# Recognition of an SseB-type domain by a nanobody

The surface covered by this nanobody consists of strands bearing aromatic and methionine side chains, bordered by loops rich in proline and glycine and by several acidic residues. It belongs to an SseB N-terminal domain-containing protein from Cellulomonadaceae. All structures and binding effects described here are computed, not measured.

Target sequence: MSFDVFAQRFVGGEPAEAENGVLSELLAPHLMRVESESDFAELHFDDGTADFYGVAEPGTGFMVNHVSGQLAWELFVRMASAGDMALMAPGVPTMIFSEEVRQHLPEGLAEDAVVLSSGADILRTFANA

Starting nanobody: EVQLLESGGGEVQPGGSLRLSCAASGFTSSFDFGSWYRQAPGKQREWVSHISLSGKTFYAESVKGRFTISRDNAKNTLYLQMSSLRAEDTAVYYCARLPKEGKPNQQVWGQGTLVTVKP

Here is the predicted structure of the unmutated complex.
Amino acid sequence: MSFDVFAQRFVGGEPAEAENGVLSELLAPHLMRVESESDFAELHFDDGTADFYGVAEPGTGFMVNHVSGQLAWELFVRMASAGDMALMAPGVPTMIFSEEVRQHLPEGLAEDAVVLSSGADILRTFANA
Amino acid sequence: EVQLLESGGGEVQPGGSLRLSCAASGFTSSFDFGSWYRQAPGKQREWVSHISLSGKTFYAESVKGRFTISRDNAKNTLYLQMSSLRAEDTAVYYCARLPKEGKPNQQVWGQGTLVTVKP
């Protein structure tokens, strides 16, 4: 099963910006191809690749799909943790990386949010969906 | 429960334009975020475009520069403006959304609207 995963920070139940510099630094070692006009990057890892949308300003929100391997999910956990972001995908609970983030989510997203800590947790969440 | 109805599909010549609409009913809050997907005969459903809660838009590489997603919260409607259409864009187009006040993780799908780009 393939997942389209969306990342967004929230404050007070509303979308908010995370700091771009930290997120861009986390992305930089993995950039294989960047298409600036479509705000797109293809990411490379030792065990796979991923398609990343929102590369210019990832703190305003990003989207990933066509993710292969496991290392990409560890990167996305690190990015979401650094930005206090929620990860959302069709058919799975909202994924957050600290319990404190829950209070900032819109009510509908907060009720079923799960606190995860690793890429393996994300993959387990997908498998249980 | 939210119900979604796609409309605006049809037959067009290559290079033509269409605007798809996805109207929500049975639901009183605005769209939070929404996506367009498409499925060509014999193929898996694929992601086309997304508009986030903040209004940021995302597009699959195959449609970049040709399609524009938007929403009108007052009309509870999601749109996909398609231009420079090609034969490979022929598909049934579906909208999907996660209602702000609905159950978490519940994705709602419409019944689809057919777009045919003639050779």
């Amino acid at each position: 099963m393939s997942f389209d995963v969306f990342a967004q920070r929230f404050v007070g139940g509303e979308p908010a910006e995370a700091e771009n510099g930290v997120l861009s630094e986390l992305l930089a070692p993995h950039l294989m191809r960047v298409e600036s006009e479509s705000d797109f990057a293809e990411l490379h890892f030792d065990d796979g690749t991923a398609d990343f949308y929102g590369v210019a300003e990832p703190g305003t929100g990003f989207m990933v799909n066509h993710v292969s391997g496991q290392l990409a999910w560890e990167l996305f956990v690190r990015m979401a943790s650094a930005g206090d972001m929620a990860l959302m995908a069709p058919g799975v609970p909202t994924m957050i990386f600290s319990e404190e983030v829950r209070q900032h989510l819109p009510e509908g997203l907060a009720e079923d949010a799960v606190v995860l800590s690793s890429g393996a947790d994300i993959l387990r969440t997908f498998a249980n969906a | 429960e939210v119900q979604l109805l796609e409309s605006g599909g049809g037959e067009v010549q290559p290079g033509g334009s269409l605007r798809l609409s996805c109207a929500a009913s049975g639901f009183t809050s605005s769209f939070d975020f929404g996506s367009w997907y498409r499925q060509a005969p014999g193929k898996q459903r694929e992601w086309v475009s997304h508009i986030s809660l903040s209004g940021k838009t995302f597009y699959a590489e195959s449609v970049k520069g040709r399609f524009t997603i938007s929403r009108d919260n007052a009309k509870n409607t999601l749109y996909l403006q398609m231009s420079s259409l090609r034969a490979e864009d022929t598909a049934v187009y579906y909208c999907a959304r996660l209602p702000k006040e609905g159950k978490p993780n519940q994705q709602v799908w419409g019944q689809g609207t057919l777009v045919t780009v003639k050779p």

Residues are numbered sequentially along each chain, not by an antibody scheme. Each mutant is made from, and compared with, the current lead, the best design up to that point.

## CDR2 and the target's strands

The first mutant changes serine 52 to leucine and lysine 56 to threonine. The binder's Ser52 grazes target Gln8, while its Lys56 hydrogen-bonds to the target's Thr60 and the backbone of Glu57 and Gly61. Scored against the target, the mutant shows a large predicted loss in affinity and is dropped. No reliable bound structure emerges. Lost hydrogen bonds or crowding by leucine could each be responsible.

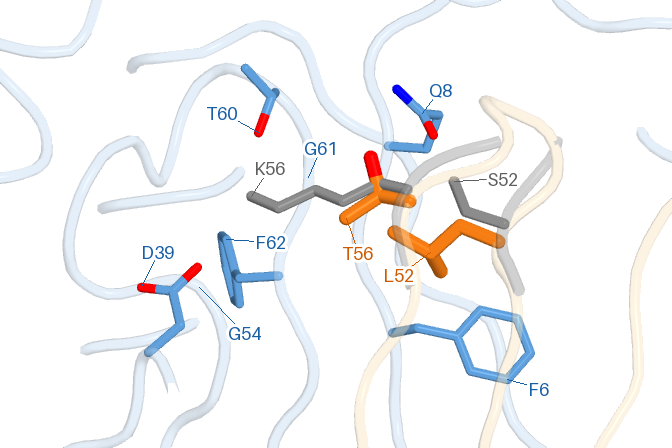
Lysine 56 to threonine and serine 52 to leucine, with old side chains gray, new ones orange, and target residues, including Gln8, Thr60 and Gly61, blue. Each close-up shows one of several predicted models, with close polar atoms joined by dashes; a bond that most other predictions lack is treated as absent in the text.

The binder is next modified through histidine 50 to tryptophan and leucine 98 to tyrosine. The histidine rests on target Phe6, and the leucine brushes target Leu109. Predicted affinity falls, so the starting design stays. The mutant cannot be placed on the target with confidence, and one or both larger rings may fit poorly.

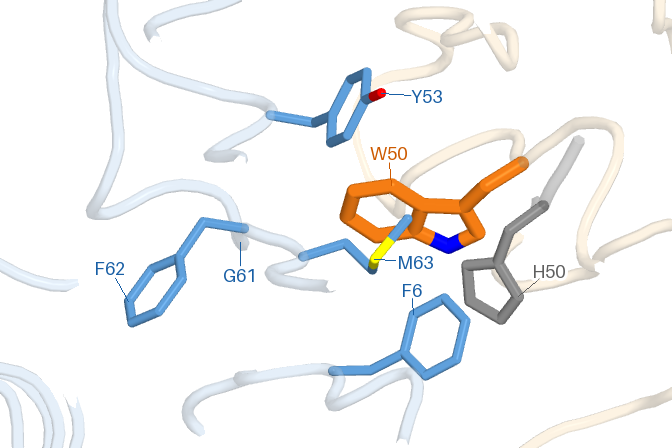
Histidine 50 to tryptophan, beside target Phe6, Tyr53 and Met63.

## The margins of CDR1 and CDR3

Here serine 29 to isoleucine is examined, at a CDR1 position with no lasting target contact. Predicted binding is enhanced, and the mutant becomes the current lead. Isoleucine makes no lasting contact either, so the contacts do not explain the gain. An effect on loop shape is possible.

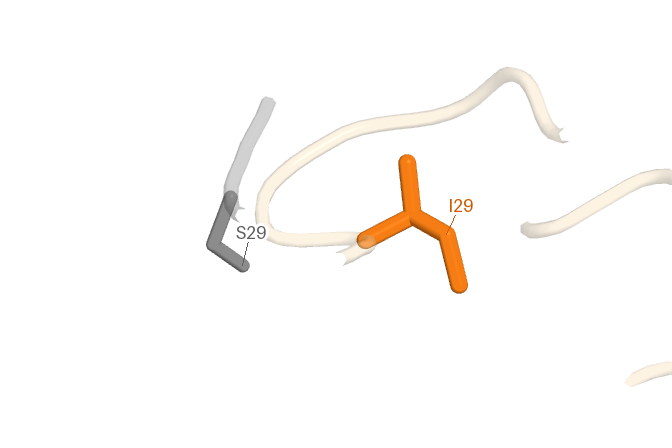
Serine 29 to isoleucine, with the old binder overlaid on the new pose and no target residue near enough to draw.

Glycine 102 to serine and glutamine 107 to glutamate alter CDR3 residues that do not consistently reach the target in the current lead. The modelled association is about as strong as before, and neither substitution is kept. The serine only skims target Gly108, Glu111 and Asp112, and the glutamate finds no steady partner, which may be why little changes.

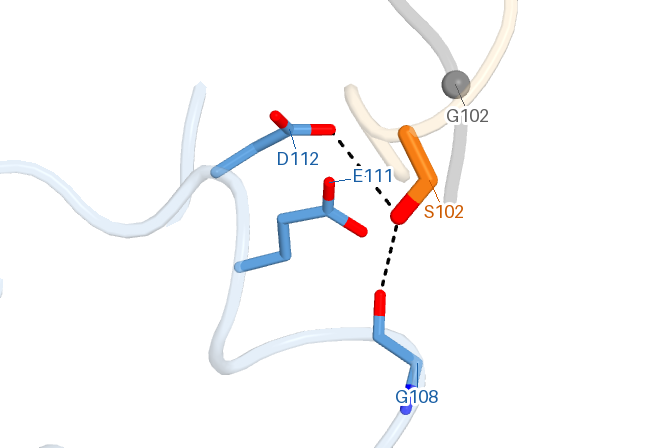
Glycine 102 to serine, near target Gly108, Glu111 and Asp112.

Lysine 100 to proline replaces a residue in light contact with target Gly108. The substitution is predicted to disfavor complex formation and is set aside. The proline has no stable contact, although binder Phe31 gains one with target Pro106. Directly after the binder's Pro99, another proline may restrict CDR3 unfavorably.

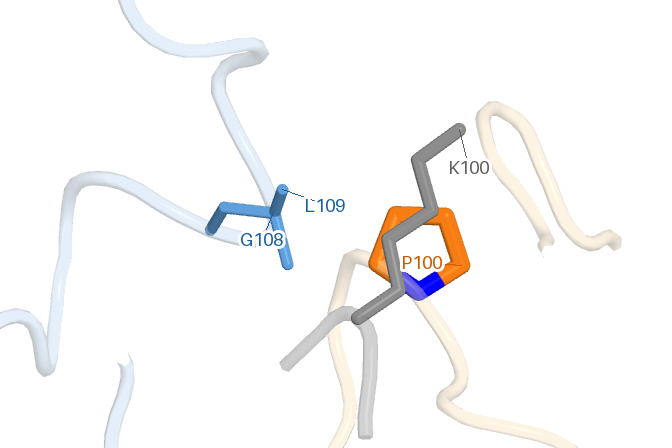
Lysine 100 to proline, near target Gly108 and Leu109.

## The target loops around Phe10 and Pro90

Leucine 53 to proline is combined with glycine 102 to serine. The leucine, in CDR2, lies against target Phe10, while the glycine has no regular partner. This mutant is predicted to perform better than the current lead, and both substitutions are carried forward. The proline meets target Gln8 and Pro15 as well as Phe10, and the serine just reaches target Pro93. A compact, rigid ring plausibly suits this patch, though the pairing leaves each substitution's share unknown.

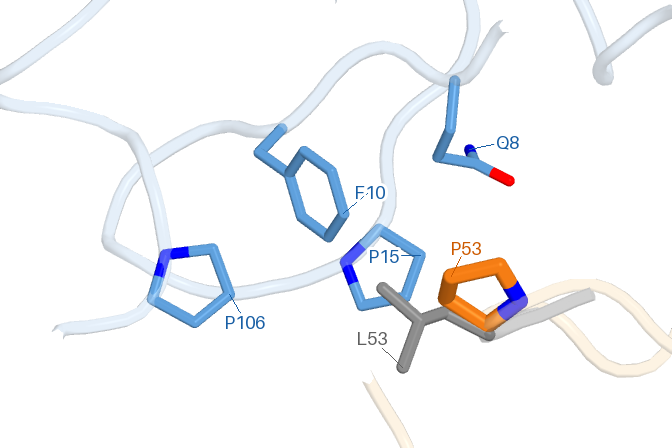
Leucine 53 to proline, among target Gln8, Phe10, Pro15 and Pro106.

Leucine 98 to phenylalanine and proline 104 to glycine both lie in CDR3. The leucine now sits against target Met88, Ala89 and Pro90, whereas the proline makes no persistent contact. The computed result is a gain in affinity, and this mutant becomes the current lead. Phenylalanine keeps the leucine's partners and adds target Phe6, while the glycine stays unengaged. The aromatic ring may fill this nonpolar site more fully, but greater loop freedom could also contribute.

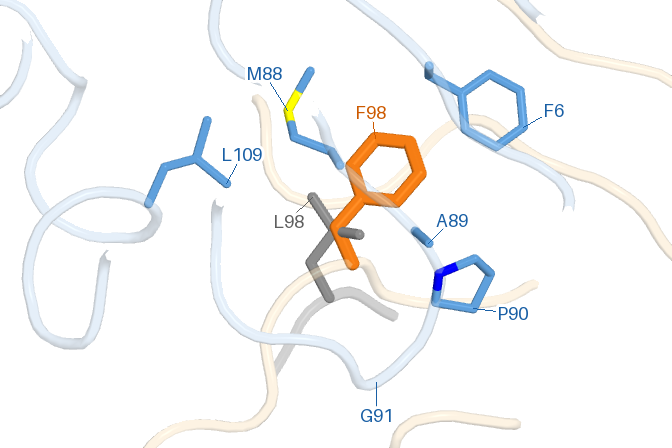
Leucine 98 to phenylalanine, with target Phe6, Met88, Ala89 and Pro90.

## The aromatic face and its neighboring loops

Phenylalanine 31 to tryptophan and phenylalanine 58 to leucine modify separate patches. Binder Phe31 covers target Phe10, Pro15 and Pro106, and binder Phe58 lies on target Tyr53, Phe62 and Met63. Predicted affinity falls sharply, and the current lead stands. Of those partners, tryptophan keeps only Pro106 and leucine only Tyr53. The binder shifts, bringing its Phe33 onto target Gln8 and Phe10 while its Tyr37 and Ala96 leave target Pro90. Either change in side-chain shape could have unsettled the fit.

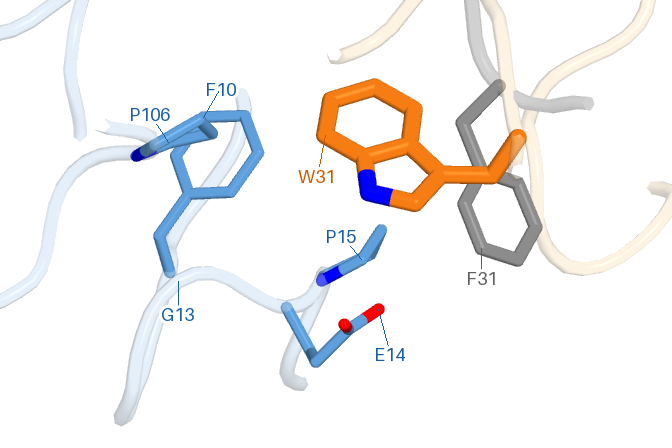
Phenylalanine 31 to tryptophan, with the old binder overlaid on the new pose, near target Phe10, Pro15 and Pro106.

Phenylalanine 58 to isoleucine is examined together with valine 108 to leucine. The phenylalanine occupies the aromatic patch just described, and the valine touches target Pro90 and Gly91. Modelled binding is greatly diminished, and neither is kept. Isoleucine loses target Phe62, leucine makes no steady contact, and the binder's Ala96 and Trp109 part from target Pro90. Poorer packing at either site may account for the loss.

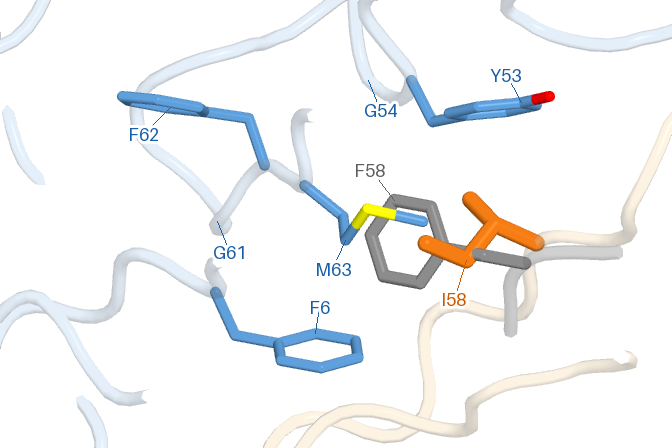
Phenylalanine 58 to isoleucine, facing target Tyr53, Phe62 and Met63.

Proline 53 to asparagine, made alone, replaces the ring that meets target Gln8, Phe10 and Pro15. The predicted association is far weaker than in the current lead, which is retained. Asparagine holds only Phe10. Binder Phe31 also loses target Phe10 and Pro15, and binder Tyr37 loses target Pro90. This suggests that the proline both packs directly and helps position other parts of the interface.

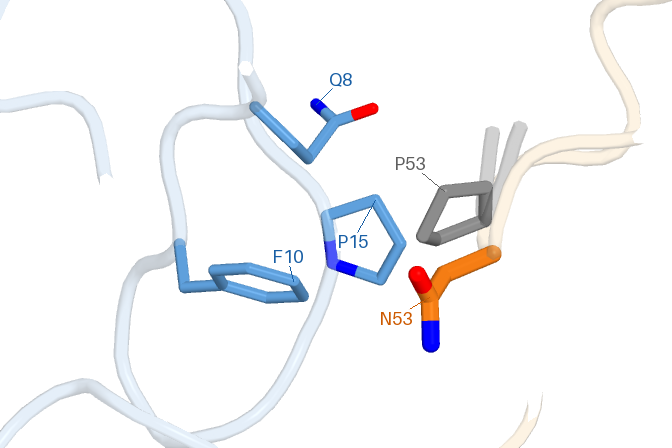
Proline 53 to asparagine, beside target Gln8, Phe10 and Pro15.

Phenylalanine 58 to lysine and valine 108 to leucine again alter the residues that cover the target's Tyr53 and Pro90 patches. The pair is predicted to strongly disfavor complex formation and is not adopted. No dependable pose is found. A charged amine would be costly to bury against aromatic and methionine side chains, but the leucine may share the blame.

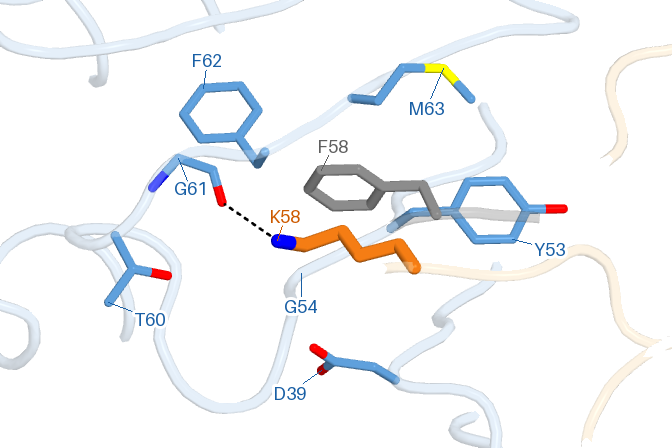
Phenylalanine 58 to lysine, with target Asp39, Tyr53, Phe62 and Met63.

Proline 53 to leucine restores the original residue at the target's Phe10 patch, while glutamate 101 to threonine replaces one that grazes target Asp112. The mutant is predicted to perform far worse than the current lead and is discarded. Leucine touches only Phe10, threonine has no firm partner, and the pose moves, separating binder Trp47 from target Asp4 and binder Tyr37 from target Pro90. The resemblance to the asparagine mutant points to the missing proline, without excluding a role for threonine.

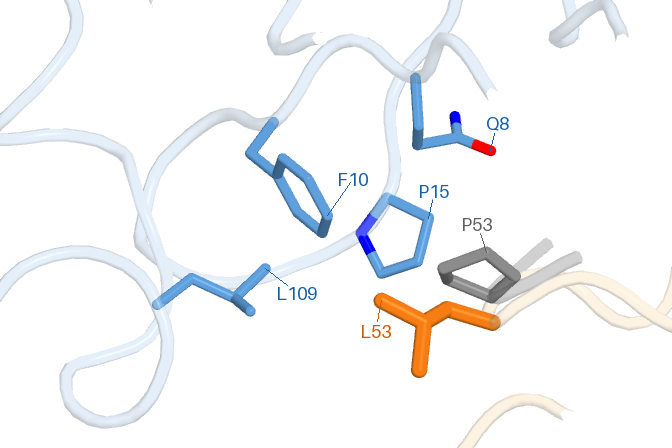
Proline 53 to leucine, near target Gln8, Phe10, Pro15 and Leu109.

Phenylalanine 58 to methionine is paired with arginine 97 to methionine. The ring contacts target Tyr53, Phe62 and Met63, and the arginine lightly touches target Pro90 and Gly91. The prediction is a large loss in affinity, leaving the current lead in place. Without a trustworthy pose, the cause is uncertain. Methionine may be a poor stand-in for a flat ring, or the arginine may support the shape of CDR3.

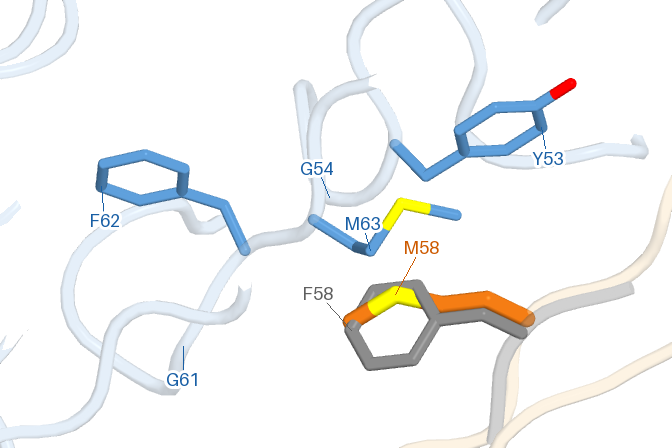
Phenylalanine 58 to methionine, against target Tyr53, Phe62 and Met63.

## The base of CDR3 and the tip of CDR2

Through valine 108 to isoleucine, the binder gains one carbon where it meets target Pro90 and Gly91. Its computed affinity falls, and valine stays. Isoleucine keeps both partners, so the local contacts do not explain the result. Binder Phe31 does lose target Phe10, which hints that the extra bulk alters how the binder sits.

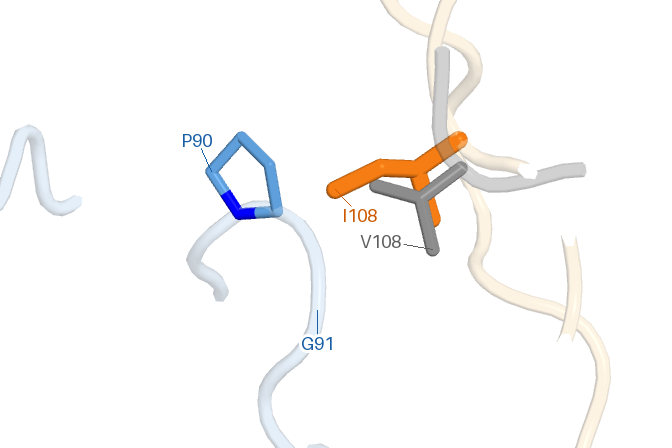
Valine 108 to isoleucine, beside target Pro90 and Gly91.

Proline 53 to serine and valine 108 to lysine are examined together. The proline contacts target Gln8, Phe10 and Pro15, and the valine target Pro90 and Gly91. Predicted binding is much diminished, and neither is adopted. Serine hydrogen-bonds to Gln8 and keeps Pro15 but loses Phe10, while the new lysine finds no stable partner. In the shifted pose, binder Lys56 loses its hydrogen bond to the backbone of target Glu57. The new polar contact apparently cannot offset the combined disruption.

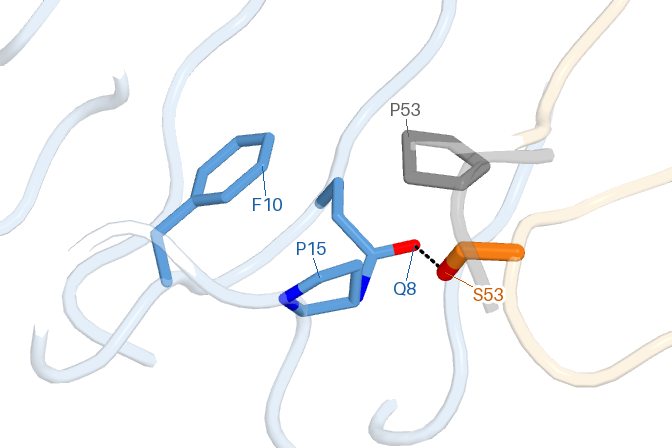
Proline 53 to serine, with target Gln8, Phe10 and Pro15.

## The whole interface

The best design carries serine 29 to isoleucine, leucine 53 to proline, leucine 98 to phenylalanine, glycine 102 to serine and proline 104 to glycine. It is predicted to bind far better than the starting nanobody, and its interface is modelled with confidence.

Final sequence: EVQLLESGGGEVQPGGSLRLSCAASGFTISFDFGSWYRQAPGKQREWVSHISPSGKTFYAESVKGRFTISRDNAKNTLYLQMSSLRAEDTAVYYCARFPKESKGNQQVWGQGTLVTVKP

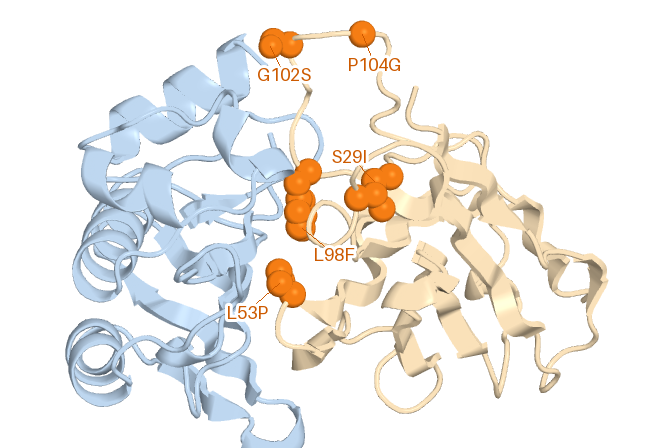
The final complex, with the target pale blue, the binder pale orange, and side chains that differ from the start as orange spheres.

The predictions favor closely fitted, largely nonpolar packing on three patches. At target Phe10 and Pro15, the binder presents the rigid Pro53, whose value a single substitution supports, alongside Phe31. On target Tyr53 and Met63, it lays the aromatic rings of Trp47 and Phe58. Around target Pro90, it places Phe98, Trp109 and the small Ala96 and Val108.

Hydrogen bonds border this packing: binder Lys56 to the target's Thr60 region, binder Tyr37 to target Asp4, and binder Ser102 to target Glu111 and Asp112. None is tested in isolation. Away from direct contact, isoleucine is favored over serine at binder position 29.

In the binder, the predictions argue against replacing Pro53, enlarging Val108 or putting proline at position 100. They also favor keeping the ring at position 58, since every mutant lacking it fares far worse, though each of those carries a second substitution.